A binder for this site on archease, from Chloroflexota, faces a mixed chemical problem. Exposed hydrophobic side chains sit right beside acidic ones, so it must cover the greasy surface without burying charges that have no partner.

The target sequence: MVGVVAVLTSSVQADRAASRQTGGGTVPETTRTQESGYEILEHTADIGVAAWGPTPADAFAAAARGMFAIMLGSDPQGWRGNGRPATIEVEVTGEDWPALLVNWLSELLFHFEVDWFVPLSYEFHECAPPRCQARVTGRHLERLDDVCGVGIKAVTYHQIAVQVGETRTDVRVIFDI

The starting design, a 64-residue minibinder: SSPYREIFKALIYIAKKYGVSDELLDEIKDLIREVWRQGYITEEQEERLLRLIERVAAEIRAQQ

The two are predicted to dock like this:
Amino acid sequence: MVGVVAVLTSSVQADRAASRQTGGGTVPETTRTQESGYEILEHTADIGVAAWGPTPADAFAAAARGMFAIMLGSDPQGWRGNGRPATIEVEVTGEDWPALLVNWLSELLFHFEVDWFVPLSYEFHECAPPRCQARVTGRHLERLDDVCGVGIKAVTYHQIAVQVGETRTDVRVIFDI
Amino acid sequence: SSPYREIFKALIYIAKKYGVSDELLDEIKDLIREVWRQGYITEEQEERLLRLIERVAAEIRAQQ
């Protein structure tokens, strides 16, 4: 419950990003000005993320941002946690978009569990089946005091969705908590 | 969910809190990744886990 209020605040930021996408139309560098976003999904005992962006990579980054917002109890971009700056290389494979998304989020969850790594920004080299590869910049936490959200046990295939459009990708993922 | 997940989380927490050597921490992470990829743990891996736990305790004692 502690993280619920902070998570809802992050959903407001996602709504602002969506409005820019509809207002811009022909803005050069539209993928940079077409903002990505996420919304936390809470129904009964399940928690998850609906996320979007101009490209599949942007949507995958937004999904990761939402997953970490759940765990931290606040949006990672505004999060003032501890730890040392770090960059890691993340590469996963998947036969289709759902598998690629699950494996992407699961690998980041692994780095959080064993290295206390919290992603803050993403540079994708590739994000389309069969491979997703990104340089991820963030922090290795030294203490877990500021991790105030909900623990995630696993990324699941429950109600998984990846919808790739010409100018927008939408994803949906549910977590085991 | 595997009961070893909680054991691994506790071991990582203790190892980081008390600042064990990078080599020992890497060995712990290697075992965790093996088990995570498999979805189960073998007897040989359980023995390896026990030895890693003992080494963590030994390194912590050596710091005191």

All structures and outcomes here were computed from models of the complex, not measured. Each variant was compared with the reference, the best design up to that point. Residues numbered above 100 belong to the target, and the rest to the binder.

## Variant 1: positions 12, 16 and 35

The mutations were I to L at position 12, K to R at 16 and V to A at 35. In the binder's first helix, I12 had rested on the target's V114, and K16 on D115 and W116. V35, in the second helix, had no stable contact. Together the changes were expected to hurt badly. No reliable binding pose emerged, leaving no contacts to explain why such conservative swaps cost so much.

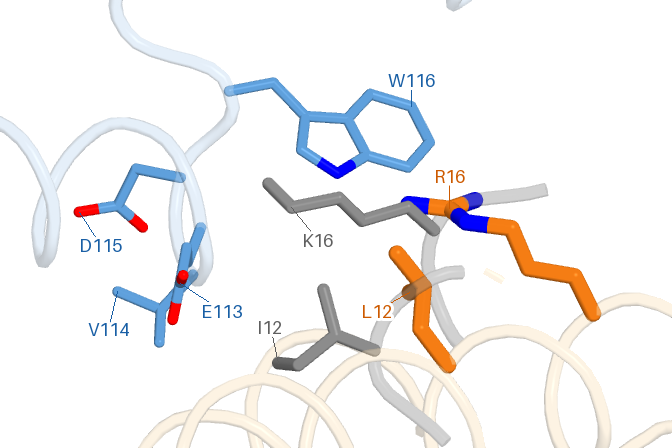
K to R at 16 and I to L at 12, overlaid on the reference pose near target E113 to W116, with old side chains gray, new ones orange and target residues blue. Only one of the repeated predictions is pictured each time, with dashes for its possible hydrogen bonds; the description keeps to bonds found in a majority of the models.

## Variant 2: positions 5, 16 and 29

This variant changed R to F at position 5, K to I at 16 and K to E at 29. R5 had formed a salt bridge with E113 and hydrogen bonds to the backbone of I152 and K153. K16 had touched D115 and W116, while K29 had leaned on V114 and paired with D115. The set was expected to hurt severely, and the model could not place the binder with confidence. Stripping positive charges from opposite an acidic surface was a plausible cause.

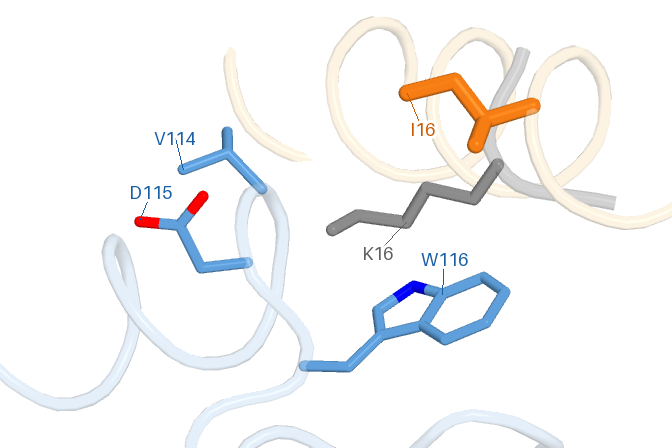
K to I at 16, overlaid on the reference pose near target V114, D115 and W116.

## Variant 3: positions 5, 29 and 33

Next came R to Y at position 5, K to W at 29 and R to K at 33. The old residues had made salt bridges to E113, D115 and E107, respectively, and R33 had also touched F110. Again the changes were expected to hurt greatly. There was no dependable pose, perhaps because aromatic rings could not replace the charge pairs at 5 and 29.

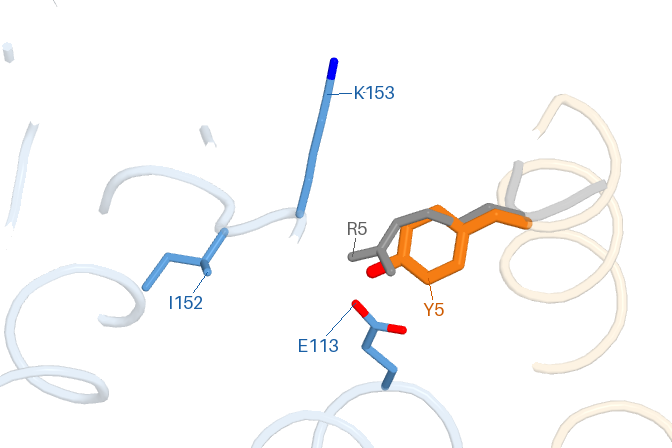
R to Y at 5, overlaid on the reference pose near target E113, I152 and K153.

## Variant 4: positions 32, 33 and 36

The second helix took I to P at position 32, R to Y at 33 and W to H at 36. All had touched F110, with I32 also reaching V114, R33 pairing with E107 and W36 contacting L109. This combination was expected to help greatly and became the reference.

P32 kept the isoleucine's partners. Y33 spread over F110, H111, V114 and D115, hydrogen bonding to H111 and D115. H36 stayed on F110 and hydrogen bonded to E107. Rings with polar groups probably suited this mixed surface, although no mutation could be credited alone. Proline usually strains a helix, and the contacts did not explain its tolerance here.

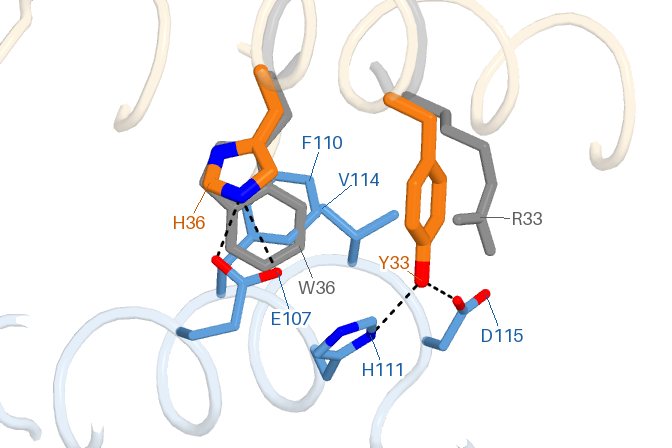
R to Y at 33 and W to H at 36 near target E107, F110, H111 and D115, with the old binder overlaid on the new pose.

## Variant 5: positions 12, 16 and 33

Here the mutations were I to V at position 12, K to R at 16 and Y to W at 33. I12 had sat on V114, K16 had touched W116 and the backbone of L141, and Y33 had spanned F110, H111, V114 and D115. The trio was expected to hurt. R16 preserved the lysine's contacts, but V12 only grazed the target, and W33 lost V114 and the hydrogen bond to H111. Thinner coverage of V114 may have been responsible.

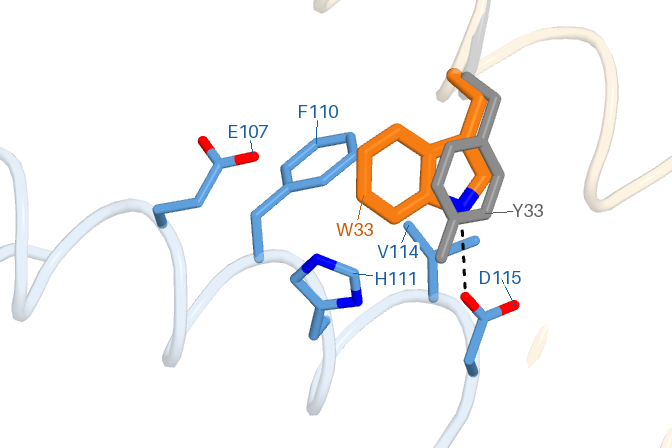
Y to W at 33, beside target F110, H111, V114 and D115.

## Variant 6: positions 16, 17 and 26

This variant combined K to S at position 16, K to Y at 17 and D to E at 26. Only K16 had held steady contacts, with W116 and the L141 backbone. The changes were expected to help, and all were carried forward. S16 still touched W116, while Y17 and E26 stayed out of the interface. I12 now reached W116 too, so a smaller neighbor may have let the helix settle closer.

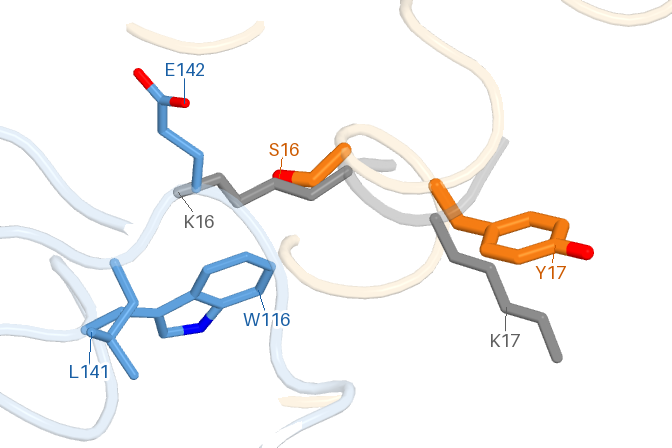
K to S at 16 and K to Y at 17, near target W116, L141 and E142.

## Variant 7: positions 5, 16 and 32

The mutations were R to D at position 5, S to A at 16 and P to I at 32. R5 had paired with E113, S16 had touched W116, and P32 had lain on F110 and V114. They were expected to hurt considerably. A16 and I32 kept those partners, but D5 disengaged, the binder shifted, and I12 lost V114 and W116. K9 picked up a salt bridge to E113, apparently too little compensation. Repulsion between D5 and E113 was a likely contributor.

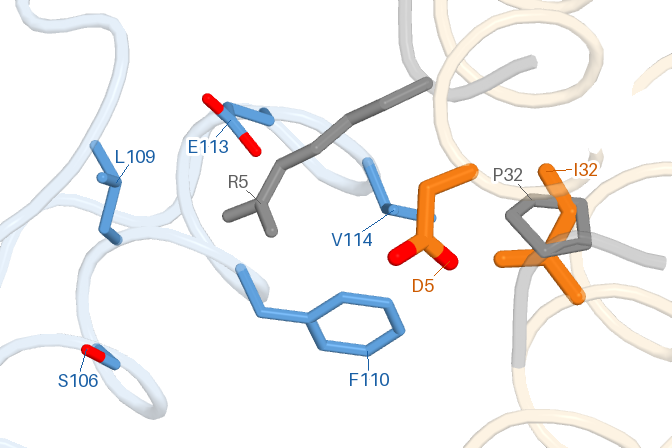
P to I at 32 and R to D at 5, near target F110, E113 and V114.

## Variant 8: positions 12, 29 and 33

This set was I to K at position 12, K to I at 29 and Y to N at 33. I12 had covered V114 and W116, K29 had touched V114 and paired with D115, and Y33 had contacted F110, H111, V114 and D115. It was expected to hurt sharply. In a shifted pose, K12 met D115 and W116, I29 met D115, and N33 kept only F110. All had left V114, and D115 had lost its polar bonds to 29 and 33, which probably explained the drop.

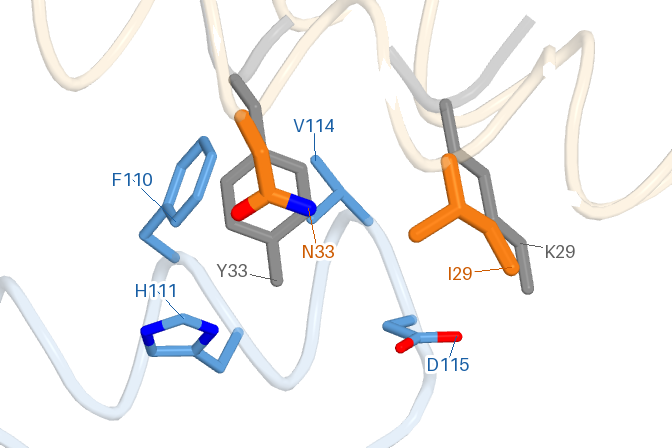
Y to N at 33 and K to I at 29, near target F110, H111, V114 and D115.

## Variant 9: positions 16, 29 and 33

The changes were S to V at position 16, K to R at 29 and Y to K at 33. S16 had touched W116, while K29 and Y33 had shared V114 and D115, the tyrosine also reaching F110 and H111. Expected to help, this variant became the reference.

V16 offered W116 a hydrophobic surface. R29 lay on V114 and hydrogen bonded to its backbone, and K33 took over the salt bridge to D115 while crossing F110 and V114. Long basic side chains likely fit because their carbon stems cover greasy residues while their tips reach oxygen atoms. K33 had also appeared in variant 3, so its value may have depended on its neighbors.

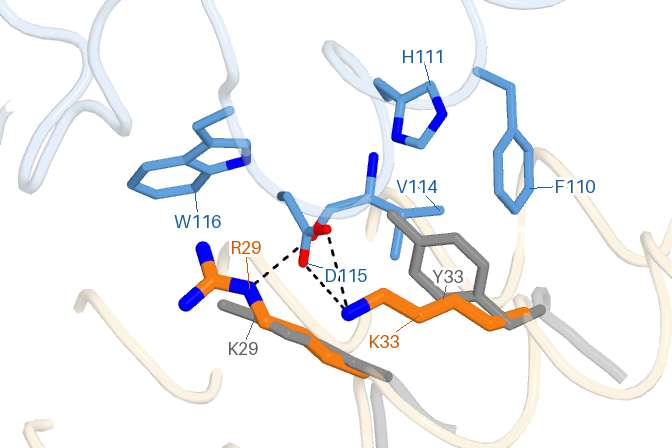
Y to K at 33 and K to R at 29, near target F110, V114 and D115.

## Variant 10: positions 5, 33 and 36

Next were R to D at position 5, K to L at 33 and H to L at 36. The old side chains had made polar bonds to E113, D115 and E107, respectively, and K33 and H36 had both touched F110. The replacements were expected to hurt heavily, and no trustworthy pose was found. Presumably leucine could cover hydrophobic surface but offered the acids nothing, while aspartate repelled them.

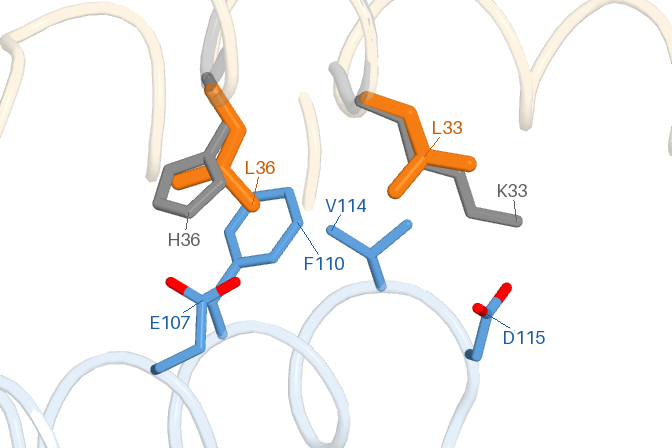
H to L at 36 and K to L at 33, overlaid on the reference pose near target E107, F110, V114 and D115.

## Variant 11: positions 5, 12 and 32

This variant carried R to M at position 5, I to F at 12 and P to A at 32. R5 had paired with E113, I12 had covered V114 and W116, and P32 had touched V114. These swaps were expected to hurt a great deal. The binder's placement was uncertain, so the lost charge and the altered fit around V114 could not be told apart as causes.

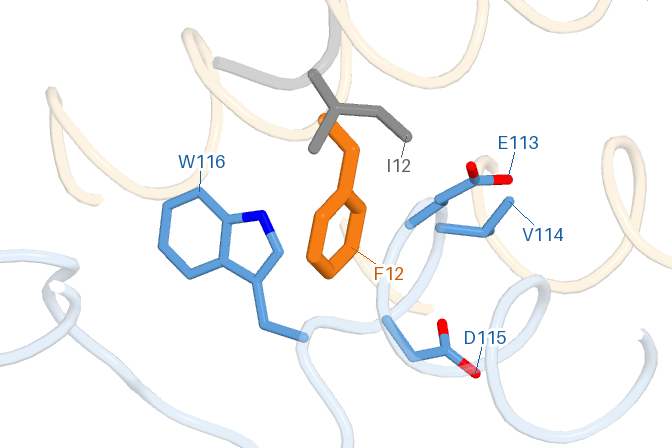
I to F at 12, beside target E113, V114, D115 and W116.

## Variant 12: positions 16, 26 and 29

The mutations were V to N at position 16, E to D at 26 and R to K at 29. V16 had rested on W116, E26 had no lasting contact, and R29 had held V114 and its backbone. The combination was expected to hurt. The pose moved, with N16 and now Y13 touching W116 and D26 still uninvolved. K29 stayed on V114 without the backbone hydrogen bond, a loss that may have mattered.

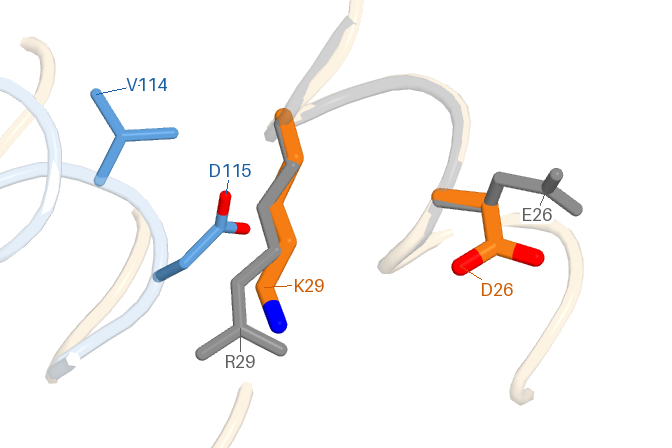
R to K at 29 and E to D at 26 near target V114 and D115, with the old binder overlaid on the new pose.

## Variant 13: positions 16, 33 and 36

Here the changes were V to T at position 16, K to N at 33 and H to W at 36. V16 had touched W116, while K33 and H36 had flanked F110 and bonded to D115 and E107, respectively. This was expected to hurt badly, and it yielded no convincing pose. Asparagine, short and neutral, could not have kept the salt bridge, and tryptophan may have been a poorer partner for E107.

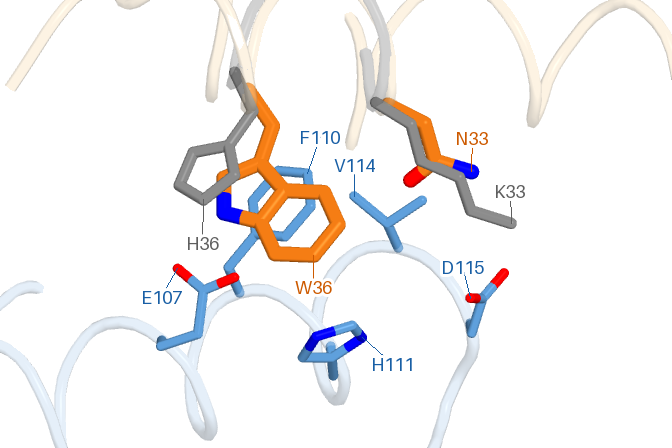
H to W at 36 and K to N at 33, overlaid on the reference pose near target E107, F110 and D115.

## Variant 14: positions 9, 16 and 29

This set was K to R at position 9, V to A at 16 and R to K at 29. The old residues had touched E113, W116 and V114, respectively. The mutations were expected to hurt. R9 gained a salt bridge to E113 and A16 stayed on W116, but the binder shifted and K29 again missed the V114 backbone. The repeat pointed toward arginine at 29, though position 16 had changed both times too.

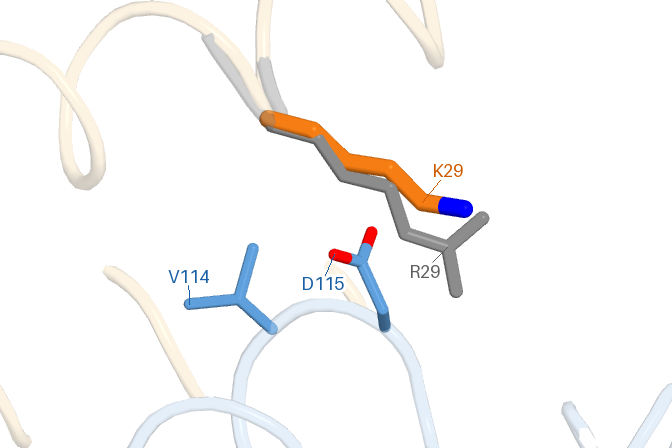
R to K at 29 near target V114 and D115, with the old binder overlaid on the new pose.

## Variant 15: positions 5, 16 and 32

The mutations were R to Y at position 5, V to M at 16 and P to F at 32. R5 had paired with E113, V16 had touched W116, and P32 had sat on V114. The result was expected to hurt markedly. M16 kept W116 and F32 spread across F110, E113 and V114, but Y5 only brushed the target. I12 lost W116, and H36 no longer rested against E107. The extra bulk probably disturbed the fit without making up for the salt bridge.

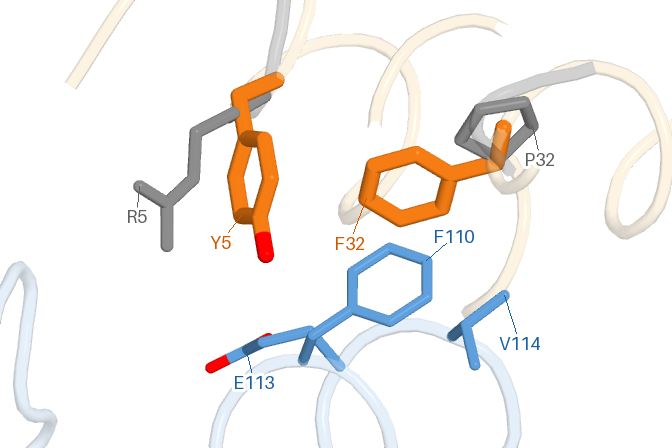
P to F at 32 and R to Y at 5 near target F110, E113 and V114, with the old binder overlaid on the new pose.

## Variant 16: positions 3, 32 and 36

This variant changed P to D at position 3, P to F at 32 and H to W at 36. P3 had no regular contact, P32 had touched V114, and H36 had lain on F110 and bonded to E107. The changes were expected to hurt severely. D3 stayed clear, F32 touched V114, and W36 met F110 and E113. The pose shifted, pairing R29 with D115 and R37 with E107, but breaking R5's salt bridge and I12's contact with V114. The larger rings may have levered the first helix out of place.

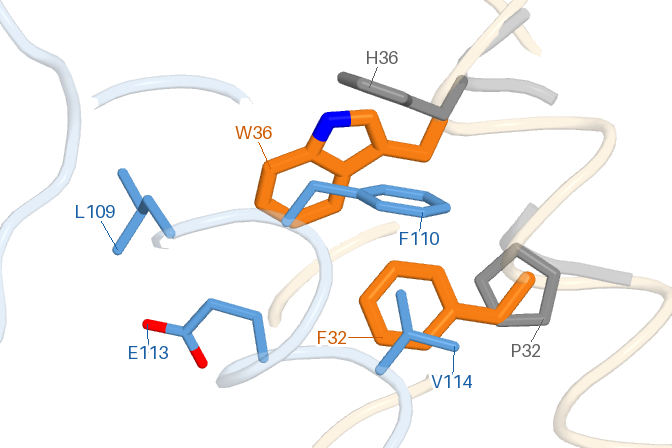
H to W at 36 and P to F at 32 near target F110, E113 and V114, with the old binder overlaid on the new pose.

## What the target wants

Variant 9 was the best design overall, with a confidently modelled interface and much better predicted binding than the start. It carried V16, Y17, E26, R29, P32, K33 and H36.

Its sequence: SSPYREIFKALIYIAVYYGVSDELLEEIRDLPKEVHRQGYITEEQEERLLRLIERVAAEIRAQQ

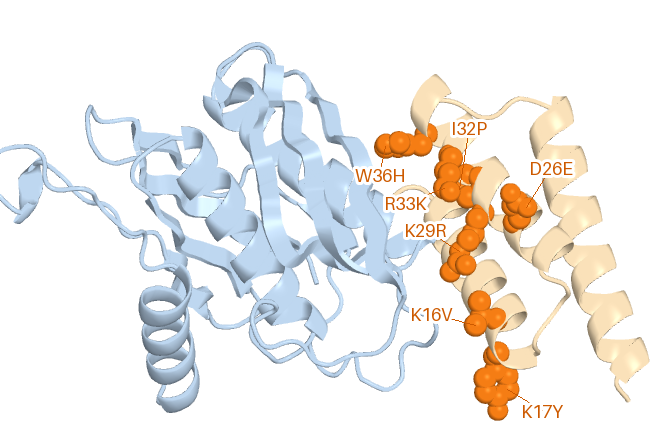
The final complex, with the target pale blue, the binder pale orange and side chains that differ from the start as orange spheres.

The predictions favored covering the target's F110, V114 and W116 while giving the surrounding acids partners. On the binder's first helix, that meant arginine at 5 for E113, isoleucine at 12 across V114 and W116, and a compact residue such as valine at 16. K9 and Y13 added contacts with E113 and L144. On the second helix, they favored arginine at 29 for the V114 backbone, a compact proline at 32, a residue at 33 that spans F110 and V114 and bonds to D115 (lysine or tyrosine), and histidine at 36 for E107 and F110.

The predictions argued against replacing R5 or I12, putting short polar or purely hydrophobic residues at 33, and adding bulky aromatics at 32 or 36. Because the mutations always came in groups, these preferences remain inferences about combinations.